# Side-chain swaps in a nanobody against an *Aeromonas caviae* IS200/IS605 family transposase

Target transposase: SRHAAYALHVHLVFITKYRKPILGDLHHASFSQCAAEVCRDFGAELKECDGEADHVHMLIEYAPTVQLSVLVISLKAVTSRRLRYDFLDLRGAYSKPVLWT

Starting nanobody, numbered sequentially along the chain: QVQLVESGGGLVQAGGSLRLSCAASGRTSSILVMGWFRQAPGKEREFVAVVLTEYGDTDYAHSVKGRFTISRDNAKNTVYLQMNSLKPEDTAVYYCAVFKRGGAGGIENYWGQGTQVTVSS

This is the structural model for those sequences.
């Protein structure tokens, strides 16, 4: 095998900046697709993705070789960019190019 | 498969500036993230700054935000860390890091040998 054959799991919660209740069903669907792509780039898998208007919860399976802090930063940056690019209402919610706390 | 060479560290007085460089060579295709981490004696290695290669997004540790700037020269596969307003607590060995997609899947982590930054009061 190419490495030890076990997987790690982490629950991640991304909270909108200032906890604004701005996330709707289309935003969650787009987030889920984007987050799944980022996870695949890292050799990880997005197992669950749900949330409310002010947060997203993820369950991620990843290999021990993944630097979790880098995966988390990548998820935040890429989903923020993708969602703000795709949805005008999210761009208008903040004066700076931010989405997550 | 990726070799990283850091430079630019040294001794500087508090309030001063340094610029770190890290040149990546070898099999540099499929690099997803380049960045900097640091480790002070007796502490765990901590995140400092990253740049994502696809769109150039950057992120910073809270303790350095506003003082440090990461940038990248794609033509040379080189990442830089401009460190301004340095404080004694920035004293650490600074490591360049590259995170790339492996050929068999998963992520491959590459680390430089580190460059010492010492900030005197």
């Amino acid at each position: 095998s190419r490495h030890a054959a076990y997987a790690l799991h982490v629950h991640l919660v991304f909270i909108t900046k200032y906890r604004k209740p701005i996330l709707g069903d289309l935003h969650h669907a787009s987030f889920s697709q984007c987050a799944a792509e980022v996870c695949r780039d890292f050799g990880a898998e997005l197992k669950e993705c749900d949330g409310e208007a002010d947060h997203v919860h993820m369950l991620i399976e990843y290999a021990p070789t993944v630097q979790l802090s880098v995966l988390v930063i990548s998820l935040k940056a890429v989903t923020s960019r993708r969602l703000r690019y795709d949805f005008l209402d999210l761009r208008g919610a903040y004066s700076k190019p931010v989405l997550w706390t | 498969q990726v070799q990283l060479v850091e430079s630019g560290g040294g001794l500087v007085q508090a309030g001063g500036s340094l610029r770190l460089s890290c040149a990546a060579s070898g099999r540099t295709s499929s690099i997803l993230v380049m960045g900097w981490f640091r480790q002070a004696p007796g502490k765990e290695r901590e995140f400092v700054a990253v740049v994502l290669t696809e769109y150039g997004d950057t992120d910073y540790a809270h303790s350095v935000k506003g003082r440090f700037t990461i940038s990248r020269d794609n033509a040379k596969n080189t990442v830089y860390l401009q460190m301004n307003s340095l404080k004694p607590e920035d004293t650490a060995v600074y490591y360049c890091a590259v995170f790339k997609r492996g050929g068999a899947g998963g992520i491959e982590n590459y680390w430089g040998q580190g460059t010492q930054v010492t900030v005197s009061s």

All structures and outcomes were computed by comparing predicted complexes, and none was measured.

## Design 1: D59T and I107L

With D59T and I107L, engagement with the target was predicted to be impaired. In the starting nanobody, Asp59 in CDR2 lay against target Ile73, and Ile107 in CDR3 against target Phe42 and Val66. Both swaps changed side-chain branching, which may have spoiled the fit, but the variant could not be placed reliably. The starting sequence remained the current lead.

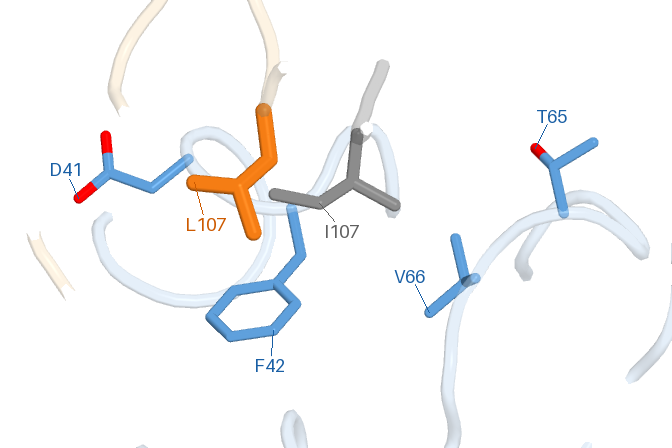
I107L near target Asp41, Phe42, Thr65 and Val66, with the old side chain gray, the new one orange and target residues blue. Dashes in these pictures mark polar contacts in a single prediction; the text goes by what most predictions agree on, which may be fewer bonds.

## Design 2: V50P and R101G

Given V50P and R101G, the variant was expected to fall far short of the current lead. Binder Val50 had only grazed target Ile73, whereas Arg101 had formed a salt bridge with target Asp41. Glycine cannot supply that charge, and proline may have distorted the CDR2 strand, although no dependable pose emerged to confirm either explanation.

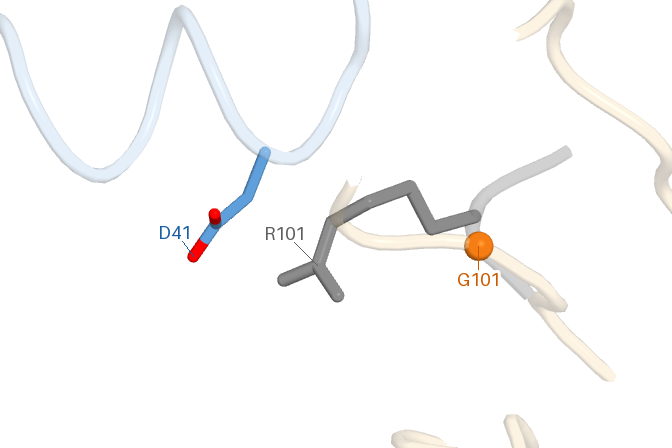
R101G and target Asp41, with the variant overlaid on the earlier pose.

## Design 3: T58I, D59S and G102A

Once T58I, D59S and G102A were made, the modelled binder gripped more tightly than the current lead. Binder positions 58 and 102 had no stable target contact before or after, and Ser59 touched target Ile73 more lightly than Asp59 had. Framework Trp111, however, came to rest against target Gln67. Removing a charge beside the hydrophobic Ile73 may have helped, but no swap was tested alone. All three were carried forward.

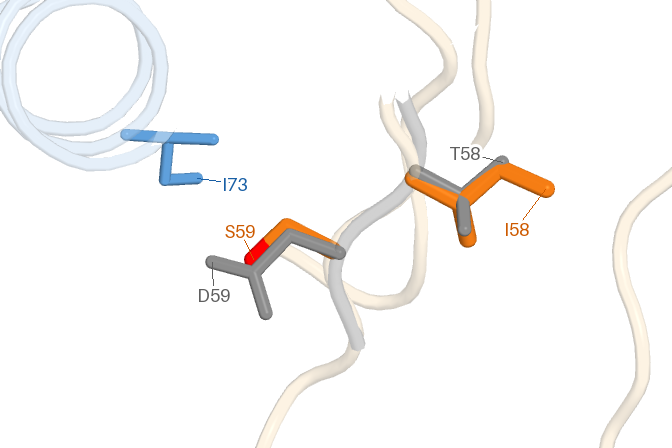
D59S and T58I with target Ile73.

## Design 4: Y55L and G106K

Predicted affinity was greatly diminished by Y55L and G106K. In CDR2, Tyr55 had lain against target Arg81, a partner well suited to an aromatic ring. In CDR3, Gly106 had skimmed target Asp41, Phe42 and Gly43, where lysine may have lacked room. The variant's position on the target was uncertain.

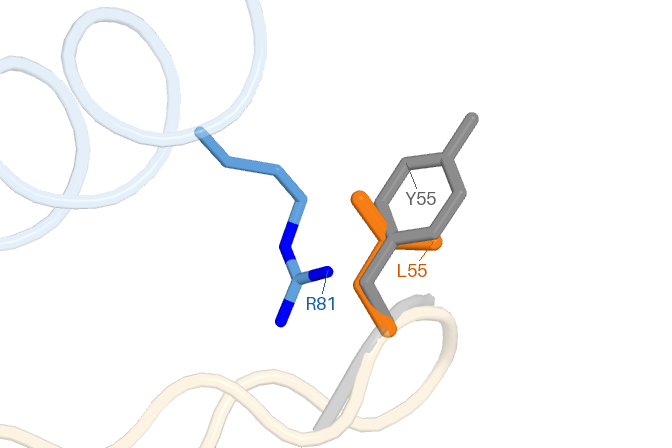
Y55L and target Arg81, with the variant overlaid on the earlier pose.

## Design 5: M34R and A104S

Together, M34R and A104S raised the predicted affinity. Neither position 34 in CDR1 nor position 104 in CDR3 held a steady target contact, with either the old or the new side chain, so the contacts did not explain the gain. This design became the current lead.

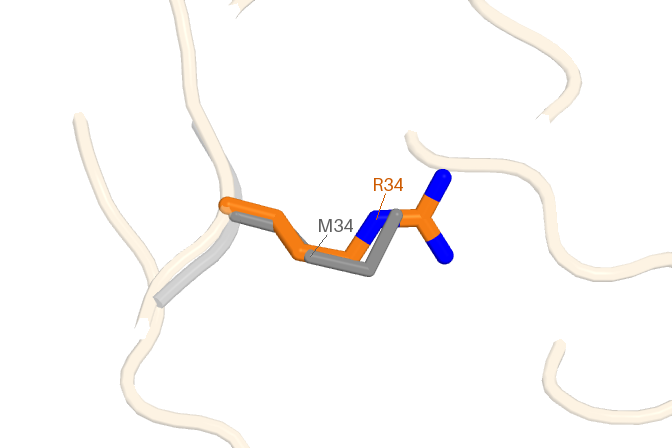
M34R, with no target residue near enough to be drawn.

## Design 6: K100P and R101K

When the binder took on K100P and R101K, its predicted engagement was enhanced. Lys100 had made no lasting contact, while Pro100 brushed target Asp41. Lys101 kept the arginine's salt bridge to Asp41 and also packed against that residue. Nearby, binder Ala102 gained a backbone-to-backbone hydrogen bond with Asp41, and both Ala102 and binder Val33 met target Phe42. Proline may have steadied CDR3 in a favorable shape, though its contribution was not isolated. Both swaps entered the current lead.

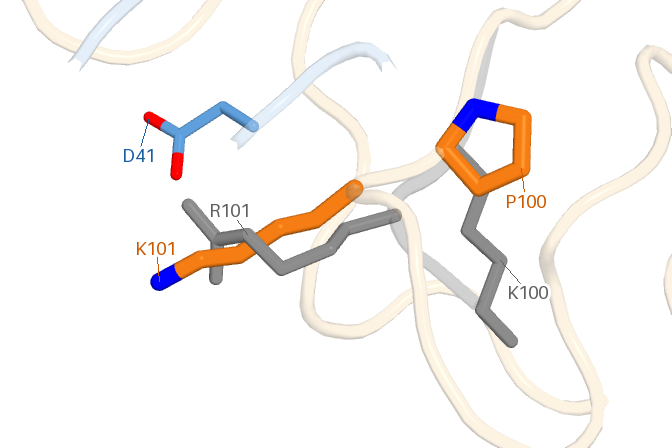
R101K and K100P beside target Asp41.

## Design 7: Y55Q and F99W

The variant bearing Y55Q and F99W was expected to bind far less well than the current lead. Glutamine removed the binder's ring from target Arg81, while tryptophan enlarged the CDR3 ring that had sat on target Gln67 and Val70. Lost packing or crowding could have been responsible, but the complex was too uncertain to tell.

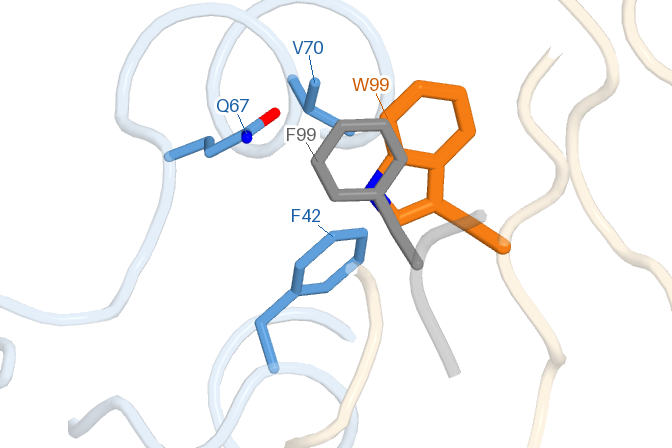
F99W with target Phe42, Gln67 and Val70.

## Design 8: D57L and A102K

After D57L and A102K, the predicted grip was much looser. Binder Asp57 had touched target Ala77 and formed a salt bridge with Arg81. Leu57 packed against Ala77, Val78 and Arg81 but could not pair with the charge. Binder Lys102 kept alanine's contacts and additionally reached target Gly43.

The surrounding interface also shifted. Binder Tyr55 left Arg81 for target Val38 and Asp41, and binder Glu54 approached the like-charged Asp41. Binder Val33 and Val50 lost target Phe42 and Ile73, respectively. The added packing apparently did not compensate for these changes.

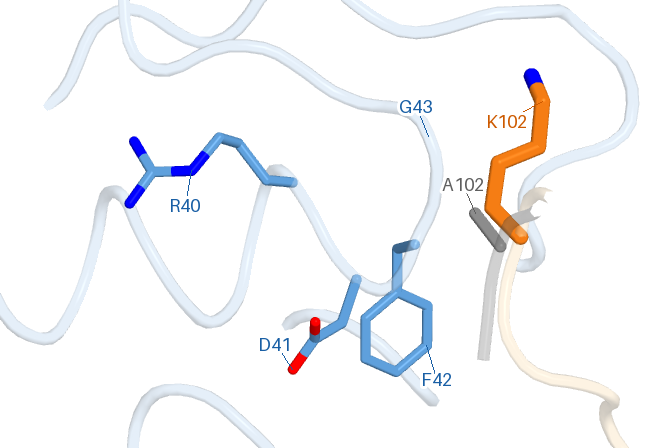
A102K with target Arg40, Asp41, Phe42 and Gly43.

## Design 9: D57R and F99M

Computed affinity fell sharply with D57R and F99M. Binder Arg57 replaced the salt bridge to target Arg81 with a pairing of two positive charges. Met99 still lay on target Gln67 and Val70, and binder Tyr55 gained a contact with target Val78. Repulsion was the most evident explanation, although losing the ring at position 99 may also have mattered.

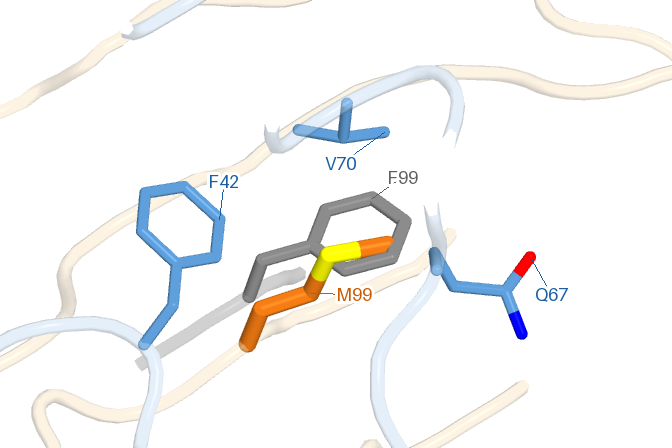
F99M with target Phe42, Gln67 and Val70.

## Design 10: V33I and P100I

The combination of V33I and P100I greatly lowered the predicted affinity. Val33 in CDR1 had packed against target Phe42 and Val70, and Pro100 had lightly touched target Asp41. Isoleucine may have overfilled the first site or relaxed the loop at the second, but the model gave no trustworthy arrangement.

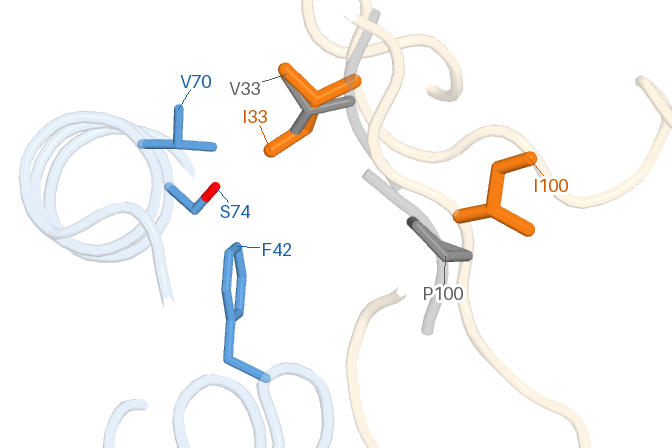
V33I and P100I with target Phe42, Val70 and Ser74.

## Design 11: Y55W and F99Y

With Y55W and F99Y, modelled engagement was severely impaired, and the binding pose was unresolved. Binder Tyr55 had rested on target Arg81, and Phe99 on target Gln67 and Val70. Both positions stayed aromatic, which suggested that at least one was also sensitive to ring size or polarity.

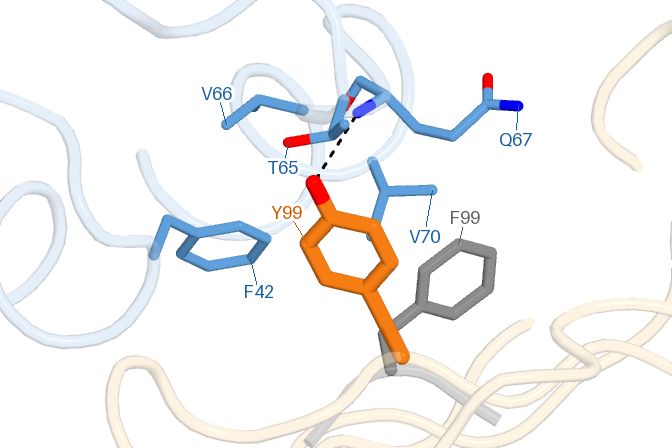
F99Y with target Phe42, Thr65, Val66, Gln67 and Val70.

## Design 12: L32V and S59G

Given L32V and S59G, predicted binding fell well below that of the current lead. Leu32 in CDR1 had covered target Asp41 and Phe42, and binder Ser59 had by then settled against target Ile73. Shortening both side chains plausibly left gaps, although no reliable complex was available to show them.

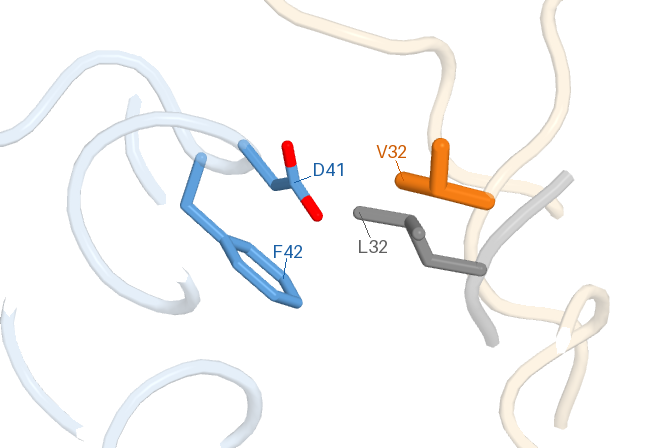
L32V beside target Asp41 and Phe42.

## Design 13: L32W, D57M and F99Q

Once L32W, D57M and F99Q were introduced, the binder was expected to hold the target far more loosely. The swaps added bulk where Leu32 had met target Asp41 and Phe42, removed the charge paired with target Arg81, and put a polar amide where Phe99 had covered target Val70. Without a credible pose, their effects could not be separated.

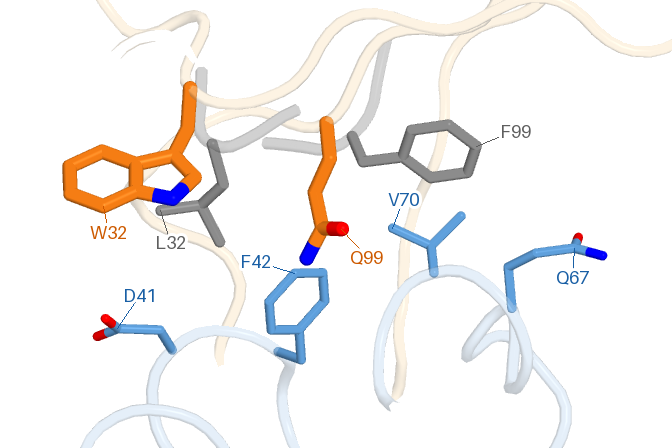
L32W and F99Q with target Asp41, Phe42, Gln67 and Val70, overlaid on the earlier pose.

## Design 14: Y55D and A102H

Predicted affinity was much reduced by Y55D and A102H. Binder Asp55 kept tyrosine's contact with target Arg81 and added a salt bridge. His102 retained the backbone hydrogen bond to target Asp41 and the contact with Phe42, while extending to Gly43. As in design 8, binder Val33 lost Phe42, hinting that bulk at position 102 displaced it. The new salt bridge was not enough to offset the other changes.

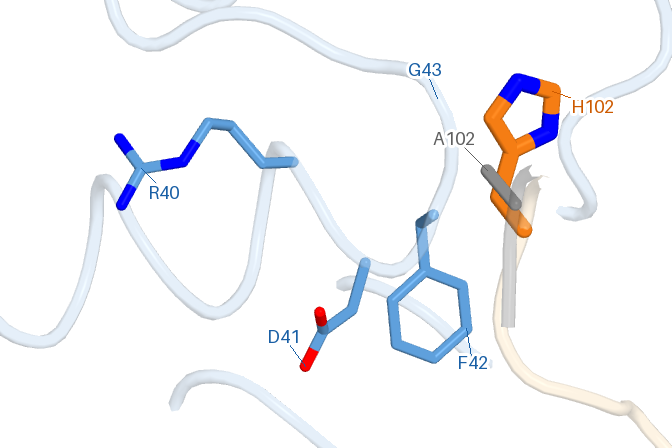
A102H with target Arg40, Asp41, Phe42 and Gly43.

## Design 15: Y55R and A102I

Swapping in Y55R and A102I lowered the computed affinity steeply. A positive charge replaced the binder ring that had faced target Arg81, and a branched side chain replaced the small alanine against target Asp41 and Phe42. Repulsion and crowding were both plausible, but the variant had no well-defined placement.

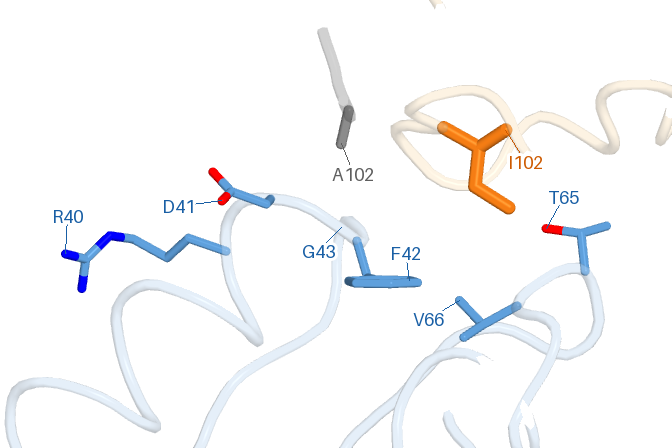
A102I with target Arg40, Asp41, Phe42, Gly43, Thr65 and Val66.

## Design 16: L32V, Y55L and N109T

When the binder took on L32V, Y55L and N109T, its predicted engagement weakened greatly. The first two swaps again altered the packing on target Asp41, Phe42 and Arg81. Asn109 in CDR3 had hydrogen-bonded to the backbone of target Thr65, which the shorter threonine might not reach. The pose remained doubtful.

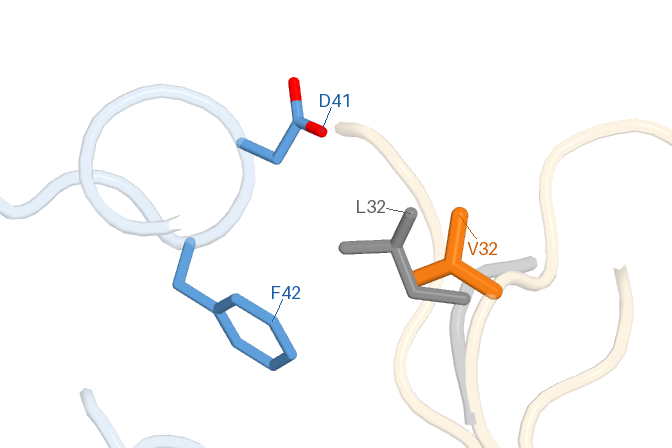
L32V with target Asp41 and Phe42, overlaid on the earlier pose.

## Design 17: V50D and P100S

The variant with V50D and P100S was expected to trail the current lead by a wide margin. Binder Val50 had packed against target Ile73, a poor neighbor for a carboxylate. Serine also removed proline's backbone restraint next to target Asp41. Either change could have contributed, as no convincing complex was obtained.

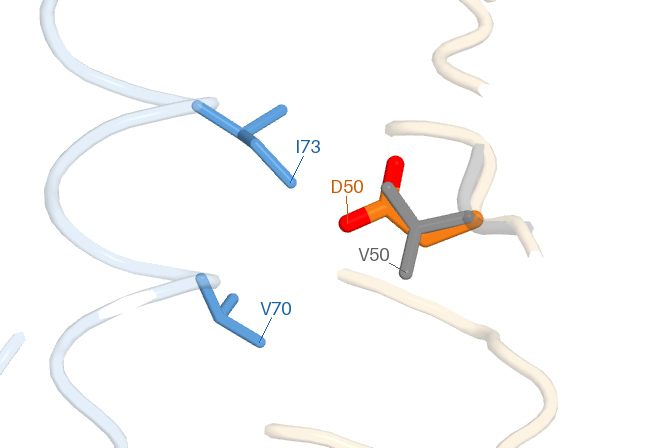
V50D with target Val70 and Ile73, overlaid on the earlier pose.

## The final sequence and what the predictions favored

Design 6 was the best overall, carrying M34R, T58I, D59S, K100P, R101K, G102A and A104S. Its interface was modelled with confidence, and it was predicted to bind far better than the starting nanobody.

Final nanobody: QVQLVESGGGLVQAGGSLRLSCAASGRTSSILVRGWFRQAPGKEREFVAVVLTEYGDISYAHSVKGRFTISRDNAKNTVYLQMNSLKPEDTAVYYCAVFPKAGSGGIENYWGQGTQVTVSS

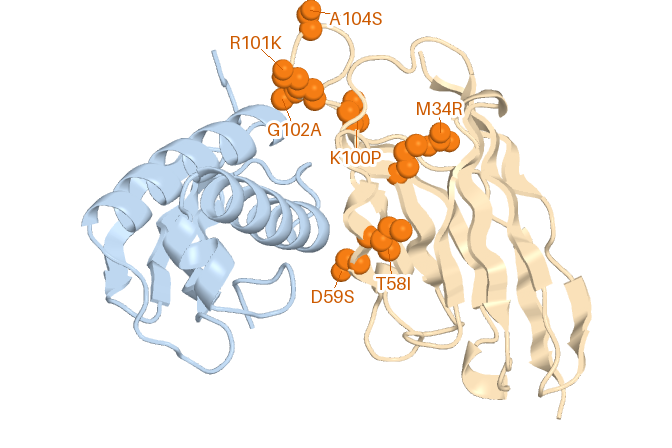
The final complex, with the target pale blue, the binder pale orange and side chains differing from the start as orange spheres.

Because swaps were always combined, preferences at single positions remained inferences. The predictions favored complementary charges at two sites: binder Lys101 against target Asp41, and binder Asp57 against target Arg81, with Tyr55 alongside. Proline at binder position 100 and a small alanine at 102 accompanied the backbone hydrogen bond to Asp41.

Elsewhere, the predictions favored closely fitted, mostly hydrophobic side chains. Binder Leu32, Val33 and Ala102 covered target Phe42, while Val33, Phe37 and Phe99 covered target Val70. Binder Phe47, Val50 and the small, neutral Ser59 surrounded target Ile73, and Leu52 met target Ser74. Binder Phe99 and Trp111 rested on target Gln67, and Asn109 bonded to the backbone of target Thr65.

The predictions argued against removing either salt bridge, placing a positive charge opposite target Arg81 or a negative one beside target Ile73, and enlarging binder Ala102. Every design that replaced binder Leu32, Tyr55 or Phe99 was predicted to bind far more weakly, even when the new side chain was chemically similar.